Researcher: The site on this DUF370 domain-containing protein, from an unclassified Bacillus, mixes greasy side chains with acidic and polar ones across helices, strands and loops. How does a nanobody cover the greasy parts without stranding charges away from water?

The target is: MYIHVGENIMVRADEMIVMLAKETVQASEQMQKLLEEKEEQIIDIANGPYKSIVFTESDIYLSPIATSTLKRQITELNNHALFI

The starting nanobody is: QVQLQESGGGTVQPGGSLKLSCSAAPEIAGSIKNVGWFRQAPGQEREFVAGIKLEDGTTYYADSVKGRFTISRDNAMNAVYLQMNSVKAEDTAVYYCAAELFGLPIRHQSFYDYWGQGTQVTVSS

A model of the two together, with the target as the first chain:
């Protein structure tokens, strides 16, 4: 199962740890410090205004896609599985 | 309305020098945590050039410009400068200054909140 995070990049849903809105990151010194420590894992696929940060086992994506849209993809995958 | 203003762009010969300036409007100057310079050549993605953390003056450079470019600041003028020395044809681009307000990693353009309109640098013989 894969979630689209922008720029034709797909992430396995089972490798996702957390999705954070831009505003959550900007309000949290703890998240700011974590991003500094893990800077080498950051993959910027927003290439401009980002709406969310997607943390996975291996990488941290700066995504142009809002967390509400990412969550909808998960909901649609679950609904599709119910209708098979 | 203009929040960041670049100046100092122009034409320079290979091996020459040029100094770019970036000034911030008073409305945002006190909120800026990091200042970065980025550049974009025609048909290329925008890339990080240099950055400075205003809290402690720590500087960062792309590998392609290390030893040739120097970023500095003037707190009295609310200005940041990019001194470009030993310029090469590959340095031809539009140069943008950008301001980051939250202390997020300085090398990633998506973290920057305000952007200048850009100033052209052309290296030609």
């Amino acid at each position: 199962m894969y979630i689209h995070v922008g720029e034709n990049i797909m992430v396995r849903a089972d490798e996702m740890i957390v999705m954070l809105a831009k505003e959550t990151v900007q309000a949290s010194e703890q998240m700011q410090k974590l991003l500094e420590e893990k800077e080498e894992q950051i993959i910027d696929i927003a290439n401009g205004p980002y709406k969310s940060i997607v943390f996975t086992e291996s990488d941290i994506y700066l995504s142009p896609i809002a967390t509400s849209t990412l969550k909808r993809q998960i909901t649609e995958l679950n609904n599709h599985a119910l209708f098979i | 309305q203009v929040q960041l203003q670049e100046s100092g762009g122009g034409t320079v010969q290979p091996g020459g020098s040029l100094k770019l300036s970036c000034s911030a409007a008073p409305e945002i100057a006190g909120s800026i945590k990091n200042v970065g310079w980025f550049r974009q050549a025609p048909g290329q993605e925008r890339e990080f050039v240099a950055g400075i953390k205003l809290e402690d003056g720590t500087t960062y450079y792309a590998d392609s410009v290390k030893g040739r470019f120097t970023i500095s600041r003037d707190n009295a003028m609310n200005a940041v400068y990019l001194q470009m020395n030993s310029v090469k044809a590959e340095d031809t681009a539009v140069y943008y200054c950008a301001a980051e307000l939250f202390g997020l990693p300085i090398r990633h353009q998506s973290f920057y909140d305000y952007w200048g309109q850009g100033t052209q640098v052309t290296v030609s013989s």

Modeller: Every structure and binding outcome here is computed, not measured. Numbering runs sequentially along each chain, not by an antibody scheme. At the start, the binder's Lys53 in CDR2 forms a salt bridge with the target's Glu36, and CDR3 supplies the rest of the interface. Each trial mutates the best design so far, the incumbent.

Researcher: Is it true that G103H, P105R, H108K and Q109L, all in CDR3, would leave binding unaffected?

Modeller: No, predicted binding drops sharply. Pro105 had rested on the target's Leu35, Glu39 and Ile42, and His108 on the latter two, while Gly103 and Gln109 only grazed the surface. The variant cannot be placed reliably. Charged side chains may suit that partly greasy patch poorly, but no single mutation can be blamed.

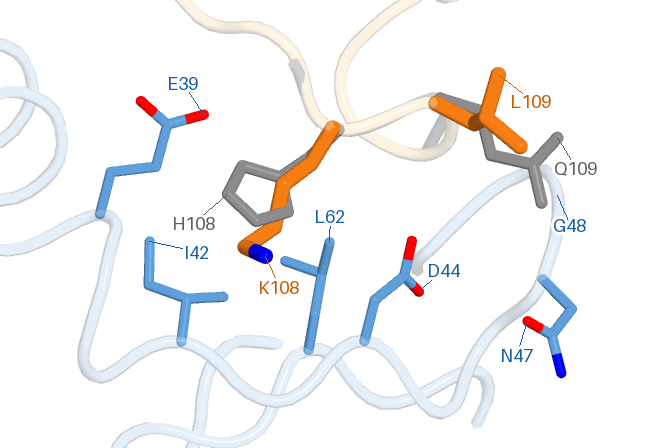
H108K and Q109L near the target's Glu39, Ile42 and Asp44, with old side chains gray, new ones orange and target residues blue. Throughout, dashed lines are the polar contacts of just the one model drawn; the text follows the consensus of the predictions, so the two can differ.

Researcher: Do F102Y and G103N strengthen the binder's hold?

Modeller: Yes, the predicted hold is stronger, and this becomes the incumbent. Tyr102 keeps the phenylalanine's contact with the target's Gln26 and also reaches Gln32. Asn103 makes a backbone hydrogen bond to Gln32, where glycine merely brushed Glu36. Both engage a polar helical surface, though their contributions cannot be separated.

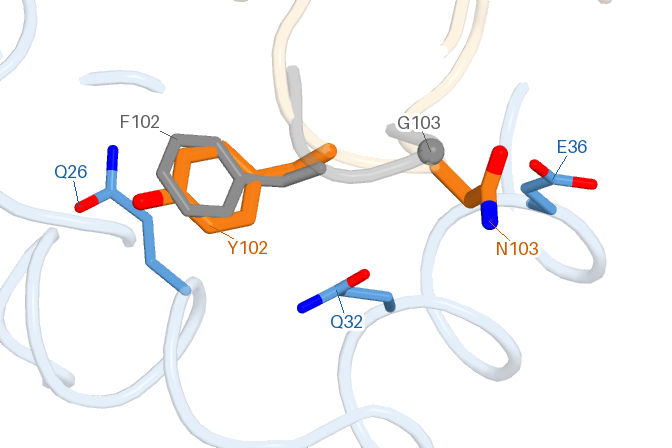
F102Y and G103N beside the target's Gln26, Gln32 and Glu36.

Researcher: Do P105S and R107S compromise binding relative to the incumbent?

Modeller: Yes, severely in the prediction, which settles on no trustworthy pose. Pro105 had lain against the target's Leu35, Glu36, Glu39 and Ile42, whereas Arg107 hardly reached Glu39. I suspect the loss of proline, which both supplies nonpolar surface and stiffens a loop, but the arginine's charge goes too.

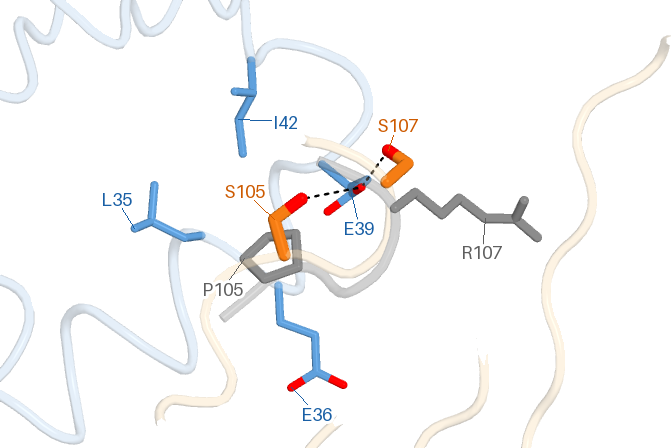
P105S and R107S with the target's Leu35, Glu36, Glu39 and Ile42.

Researcher: Gain, loss or no change from H108F?

Modeller: A predicted gain, and it is carried forward. Phe108 lies on the target's Glu39 and Ile42 as histidine did, and its larger, nonpolar ring probably covers the isoleucine better. Elsewhere, the binder's Arg107 and Asp113 form salt bridges with the target's Glu39 and Lys22 respectively, and the binder's Phe111 trades Ile42 for Ile53.

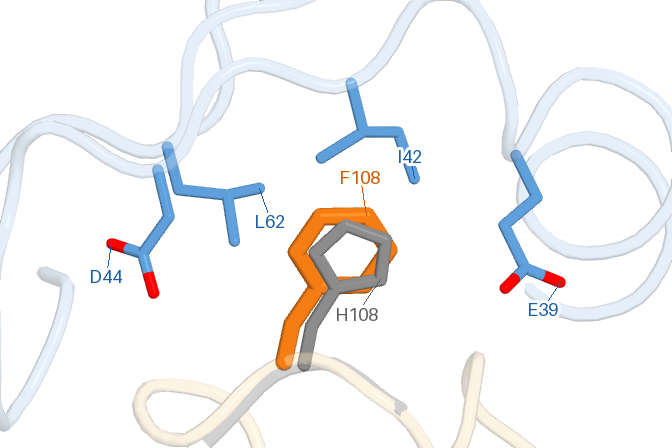
H108F among the target's Glu39, Ile42, Asp44 and Leu62.

Researcher: Is the combination of L104M, P105Y, S110D and D113N a gain-of-affinity change?

Modeller: No, predicted affinity falls steeply, with no dependable pose. The mutations replace Leu104, which touched the target's Gln32, along with the well-packed Pro105 and the partner of the target's Lys22. Ser110 had hydrogen-bonded to the target's Asp44 and to the backbone of Asn47 and Gly48. An aspartate there might repel Asp44, but that is one suspect among several.

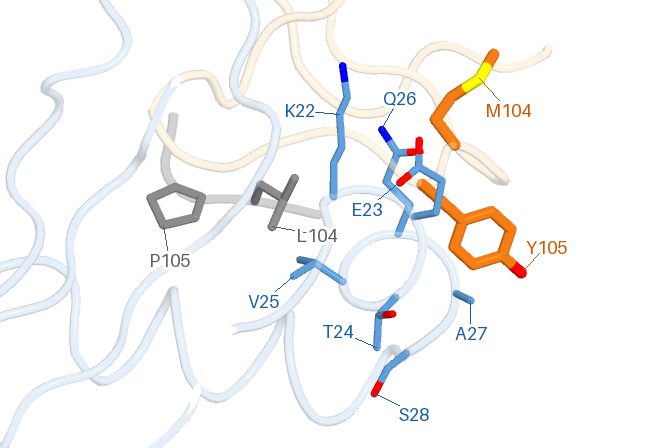
P105Y and L104M, with the variant laid onto the earlier design's pose, and the target's Lys22 through Ser28.

Researcher: Would S110W leave binding unaffected?

Modeller: No, binding is expected to drop. Tryptophan still hydrogen-bonds to the target's Asp44, but swaps serine's bonds to the loop backbone for packing against Gly48 and Pro49. The binder's Asp113 also loses its salt bridge. The space seems too tight for so large a ring.

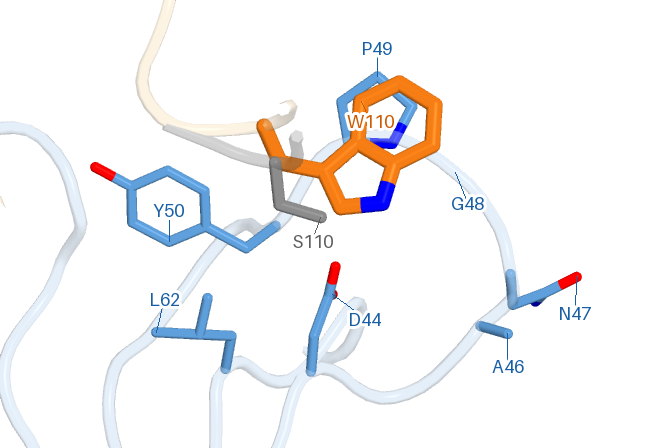
S110W beside the target's Asp44, Gly48 and Pro49.

Researcher: Does Y102H strengthen the hold on the target?

Modeller: No, predicted binding stays roughly where it was, so Tyr102 remains. Histidine keeps the contact with the target's Gln26 and gives up Gln32. A smaller ring apparently serves about as well.

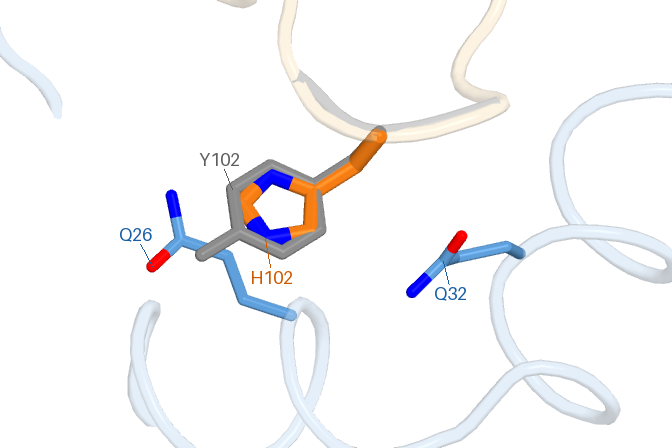
Y102H with the target's Gln26 and Gln32.

Researcher: Do N103D and I106V compromise binding?

Modeller: No, the prediction about matches the incumbent, which stays. Asp103 loses the backbone hydrogen bond to the target's Gln32 and brings a negative charge near Glu36. The binder's Tyr102 slips off Gln32 and its Pro105 off Ile42, while position 106 makes no lasting contact either way. The contacts don't explain why this costs so little.

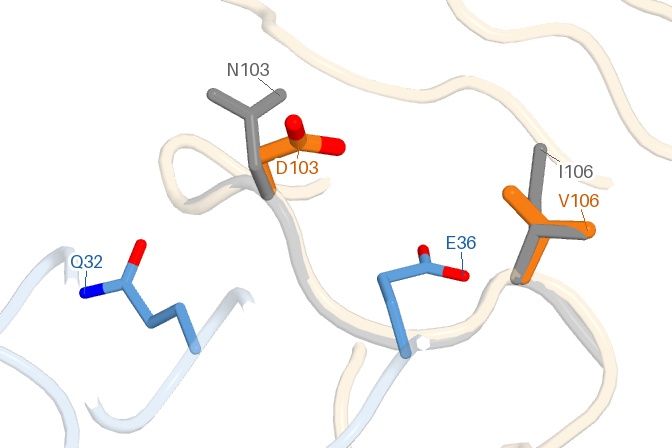
N103D and I106V, shown with the target's Gln32 and Glu36.

Researcher: Gain, loss or no change from Y102G, F108Y, Q109R and D113S?

Modeller: A large predicted loss. Tyr108 keeps its packing and adds a hydrogen bond to the backbone of the target's Glu39, Arg109 bonds to Asn47, and the binder's Phe111 regains Ile42. However, Gly102 leaves no ring against the target's Gln26 and Gln32, and Ser113 cannot form the salt bridge to Lys22. Those removals, or a looser loop, may outweigh the new bonds.

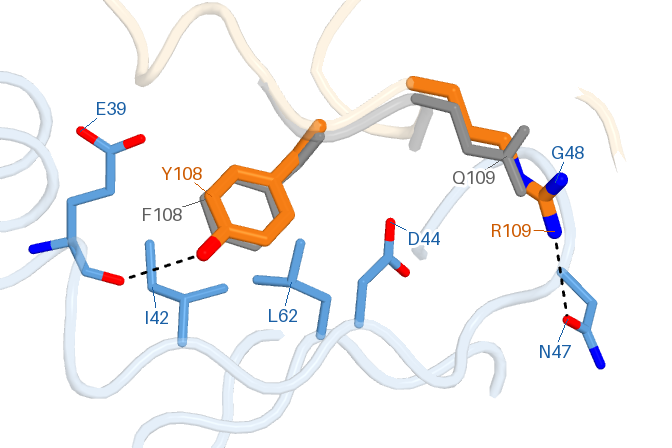
F108Y and Q109R near the target's Glu39, Ile42 and Asn47.

Researcher: Do L104F and P105G add up to a gain of affinity?

Modeller: No, computed affinity is greatly reduced. Phe104 spreads over the target's Val25, Gln26, Gln32 and Leu35, and the binder's Gln109 reaches Asn47, but Gly105 holds on to nothing. The binder's Tyr102 and Asn103 lose Gln32, and the bridge to the target's Lys22 goes. Every variant lacking Pro105 fares badly, which suggests that it anchors the loop, although each carries other mutations.

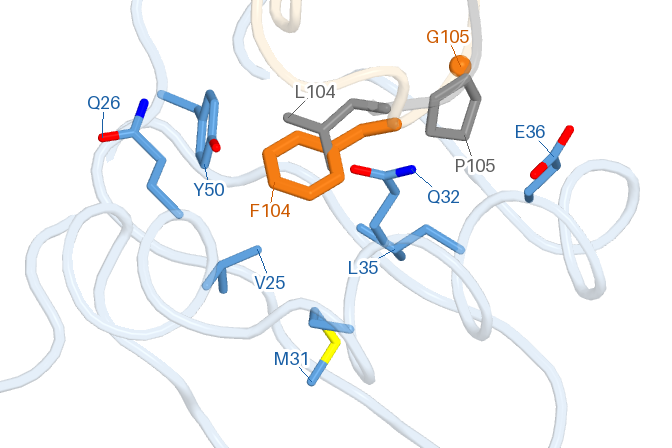
L104F and P105G with the target's Val25, Gln26, Gln32 and Leu35.

Researcher: Is it true that L104T would leave binding unaffected?

Modeller: Yes, essentially unaffected in the prediction, and Leu104 stays. Threonine only skims the target's Gln32 and Glu36, and the binder's Tyr102 loses Gln32 as well. Leucine's close fit against that glutamine appears dispensable.

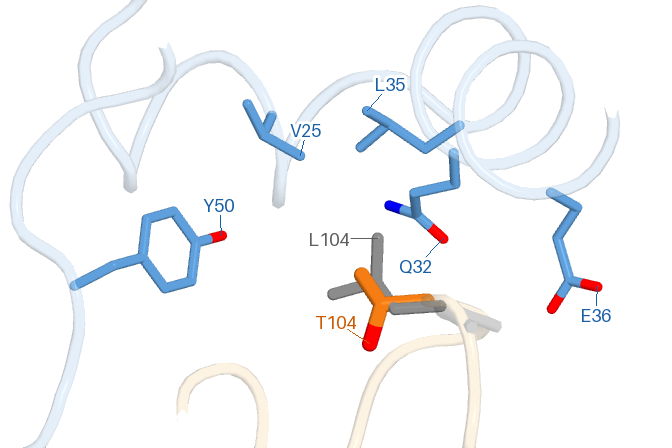
L104T near the target's Gln32, Leu35 and Glu36.

Researcher: Does L104A strengthen the hold?

Modeller: No, modelled binding gets weaker. Alanine leaves the target's Gln32 and just brushes Glu36. The binder's Tyr102 again loses Gln32, though its Phe111 picks up Leu35. Since threonine is tolerated, the position may need some modest bulk, more than one methyl group provides.

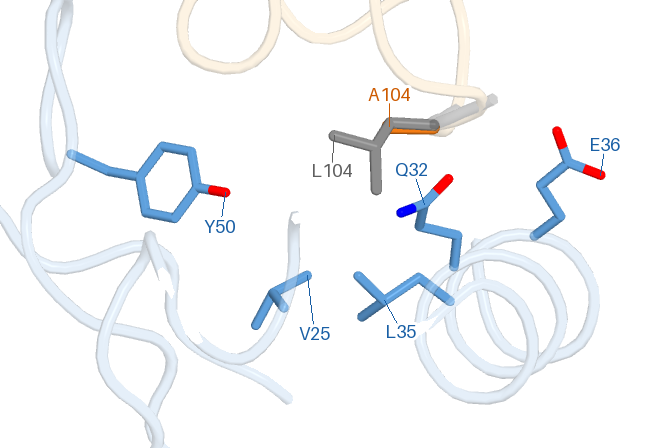
L104A near the target's Val25, Gln32 and Glu36.

Researcher: Do Y60N, E100Q, I106V and S110A compromise binding?

Modeller: No, they are a predicted improvement and form the new incumbent. Position 60 in CDR2 and positions 100 and 106 in CDR3 make no sustained contact before or after. Ala110 gives up serine's bonds to the target's loop, holds Asp44 through a backbone hydrogen bond, and nestles against Tyr50 and Leu62. The binder's Phe108 also reaches Leu62, while Pro105 leaves Ile42 and Asp113 leaves Lys22. Alanine's nonpolar fit is a plausible cause, but it is not isolated, and E100Q also removes a negative charge from a loop facing an acidic site.

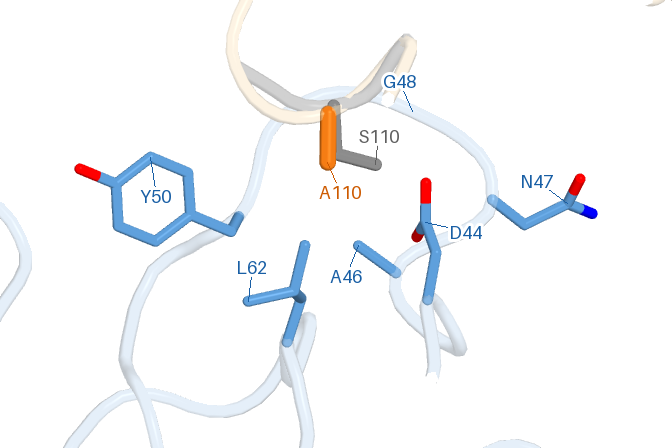
S110A among the target's Asp44, Tyr50 and Leu62.

Researcher: Gain, loss or no change from A110Y?

Modeller: A heavy predicted loss. Tyrosine lies against the target's Gly48 and Pro49, forfeiting both the bond to Asp44 and the packing on Tyr50 and Leu62. Tryptophan ends up on the same loop, so I infer that large rings cannot enter the space alanine occupies.

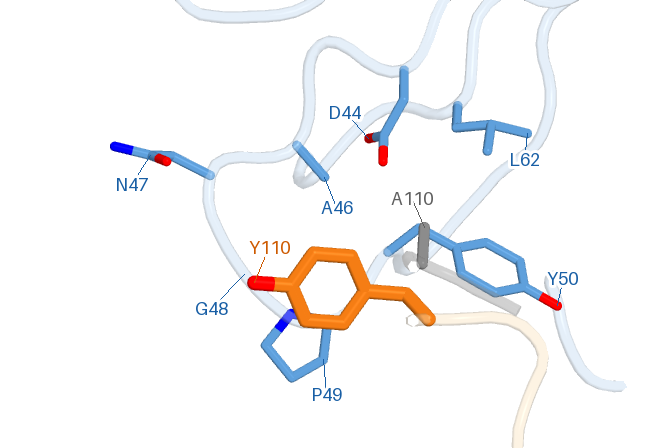
A110Y with the target's Asp44, Gly48, Pro49, Tyr50 and Leu62.

Researcher: Is F111L a gain-of-affinity mutation?

Modeller: No, predicted affinity is about unchanged, and Phe111 is kept. Leucine still touches the target's Tyr50 and Leu62 but misses Ile53, and the binder's Ala110 loses Tyr50. This patch seems to need hydrophobic bulk more than an aromatic ring as such.

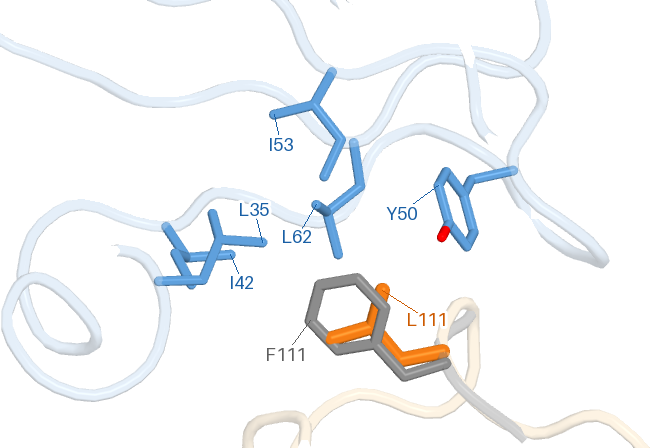
F111L against the target's Tyr50, Ile53 and Leu62.

Researcher: Would F108G leave binding unaffected?

Modeller: No, predicted binding falls a long way. Glycine abandons the target's Glu39, Ile42 and Leu62. The binder's Arg107 still touches Glu39 but loses its salt bridge, Ala110 loses its bond to Asp44, and Phe111 shifts from Ile53 to Ile42. The ring at 108 probably both covers the greasy patch and positions its neighbours.

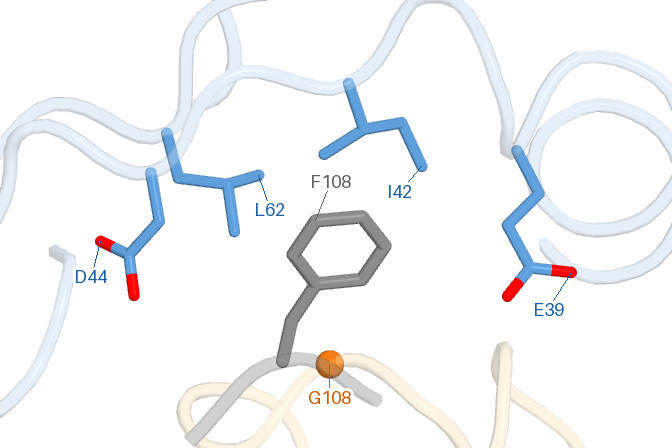
F108G with the target's Glu39, Ile42, Asp44 and Leu62.

Researcher: Which design comes out best overall?

Modeller: The one carrying Y60N, E100Q, F102Y, G103N, I106V, H108F and S110A. It is predicted to bind far better than the start, with a confidently modelled interface.

Its sequence is: QVQLQESGGGTVQPGGSLKLSCSAAPEIAGSIKNVGWFRQAPGQEREFVAGIKLEDGTTNYADSVKGRFTISRDNAMNAVYLQMNSVKAEDTAVYYCAAQLYNLPVRFQAFYDYWGQGTQVTVSS

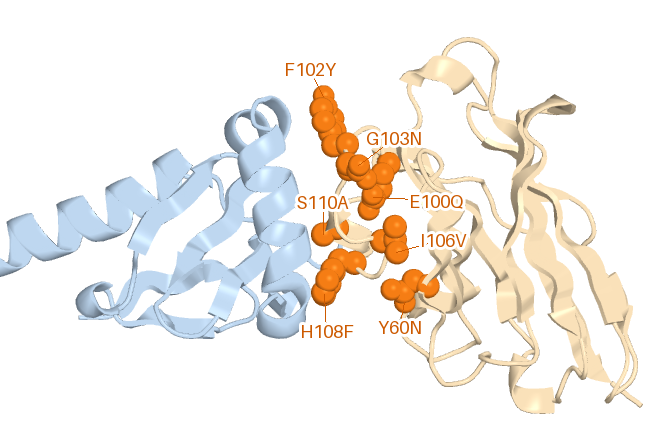
The whole final complex, with the target pale blue, the binder pale orange and side chains that differ from the start as orange spheres.

Researcher: What does this target want from a binder?

Modeller: The predictions favor a CDR3 with a nonpolar core. Phenylalanine at 108 covers the target's Ile42 and Leu62, and phenylalanine or leucine at 111 meets Tyr50 and Leu62. Position 110 does best small, with alanine leaving the backbone to bond to the target's Asp44. Proline at 105, against the target's Leu35, Glu36 and Glu39, looks worth keeping, though it is never changed alone.

Around that core, the binder's Lys53 and Arg107 pair with the target's Glu36 and Glu39. The edge along the target's Gln26 and Gln32 is more forgiving, taking tyrosine or histidine at 102, asparagine or aspartate at 103, and leucine or threonine at 104. The predictions argue against large rings at 110, glycine at 108 and alanine at 104, and, less certainly, against replacing Pro105 or stripping the ring from 102.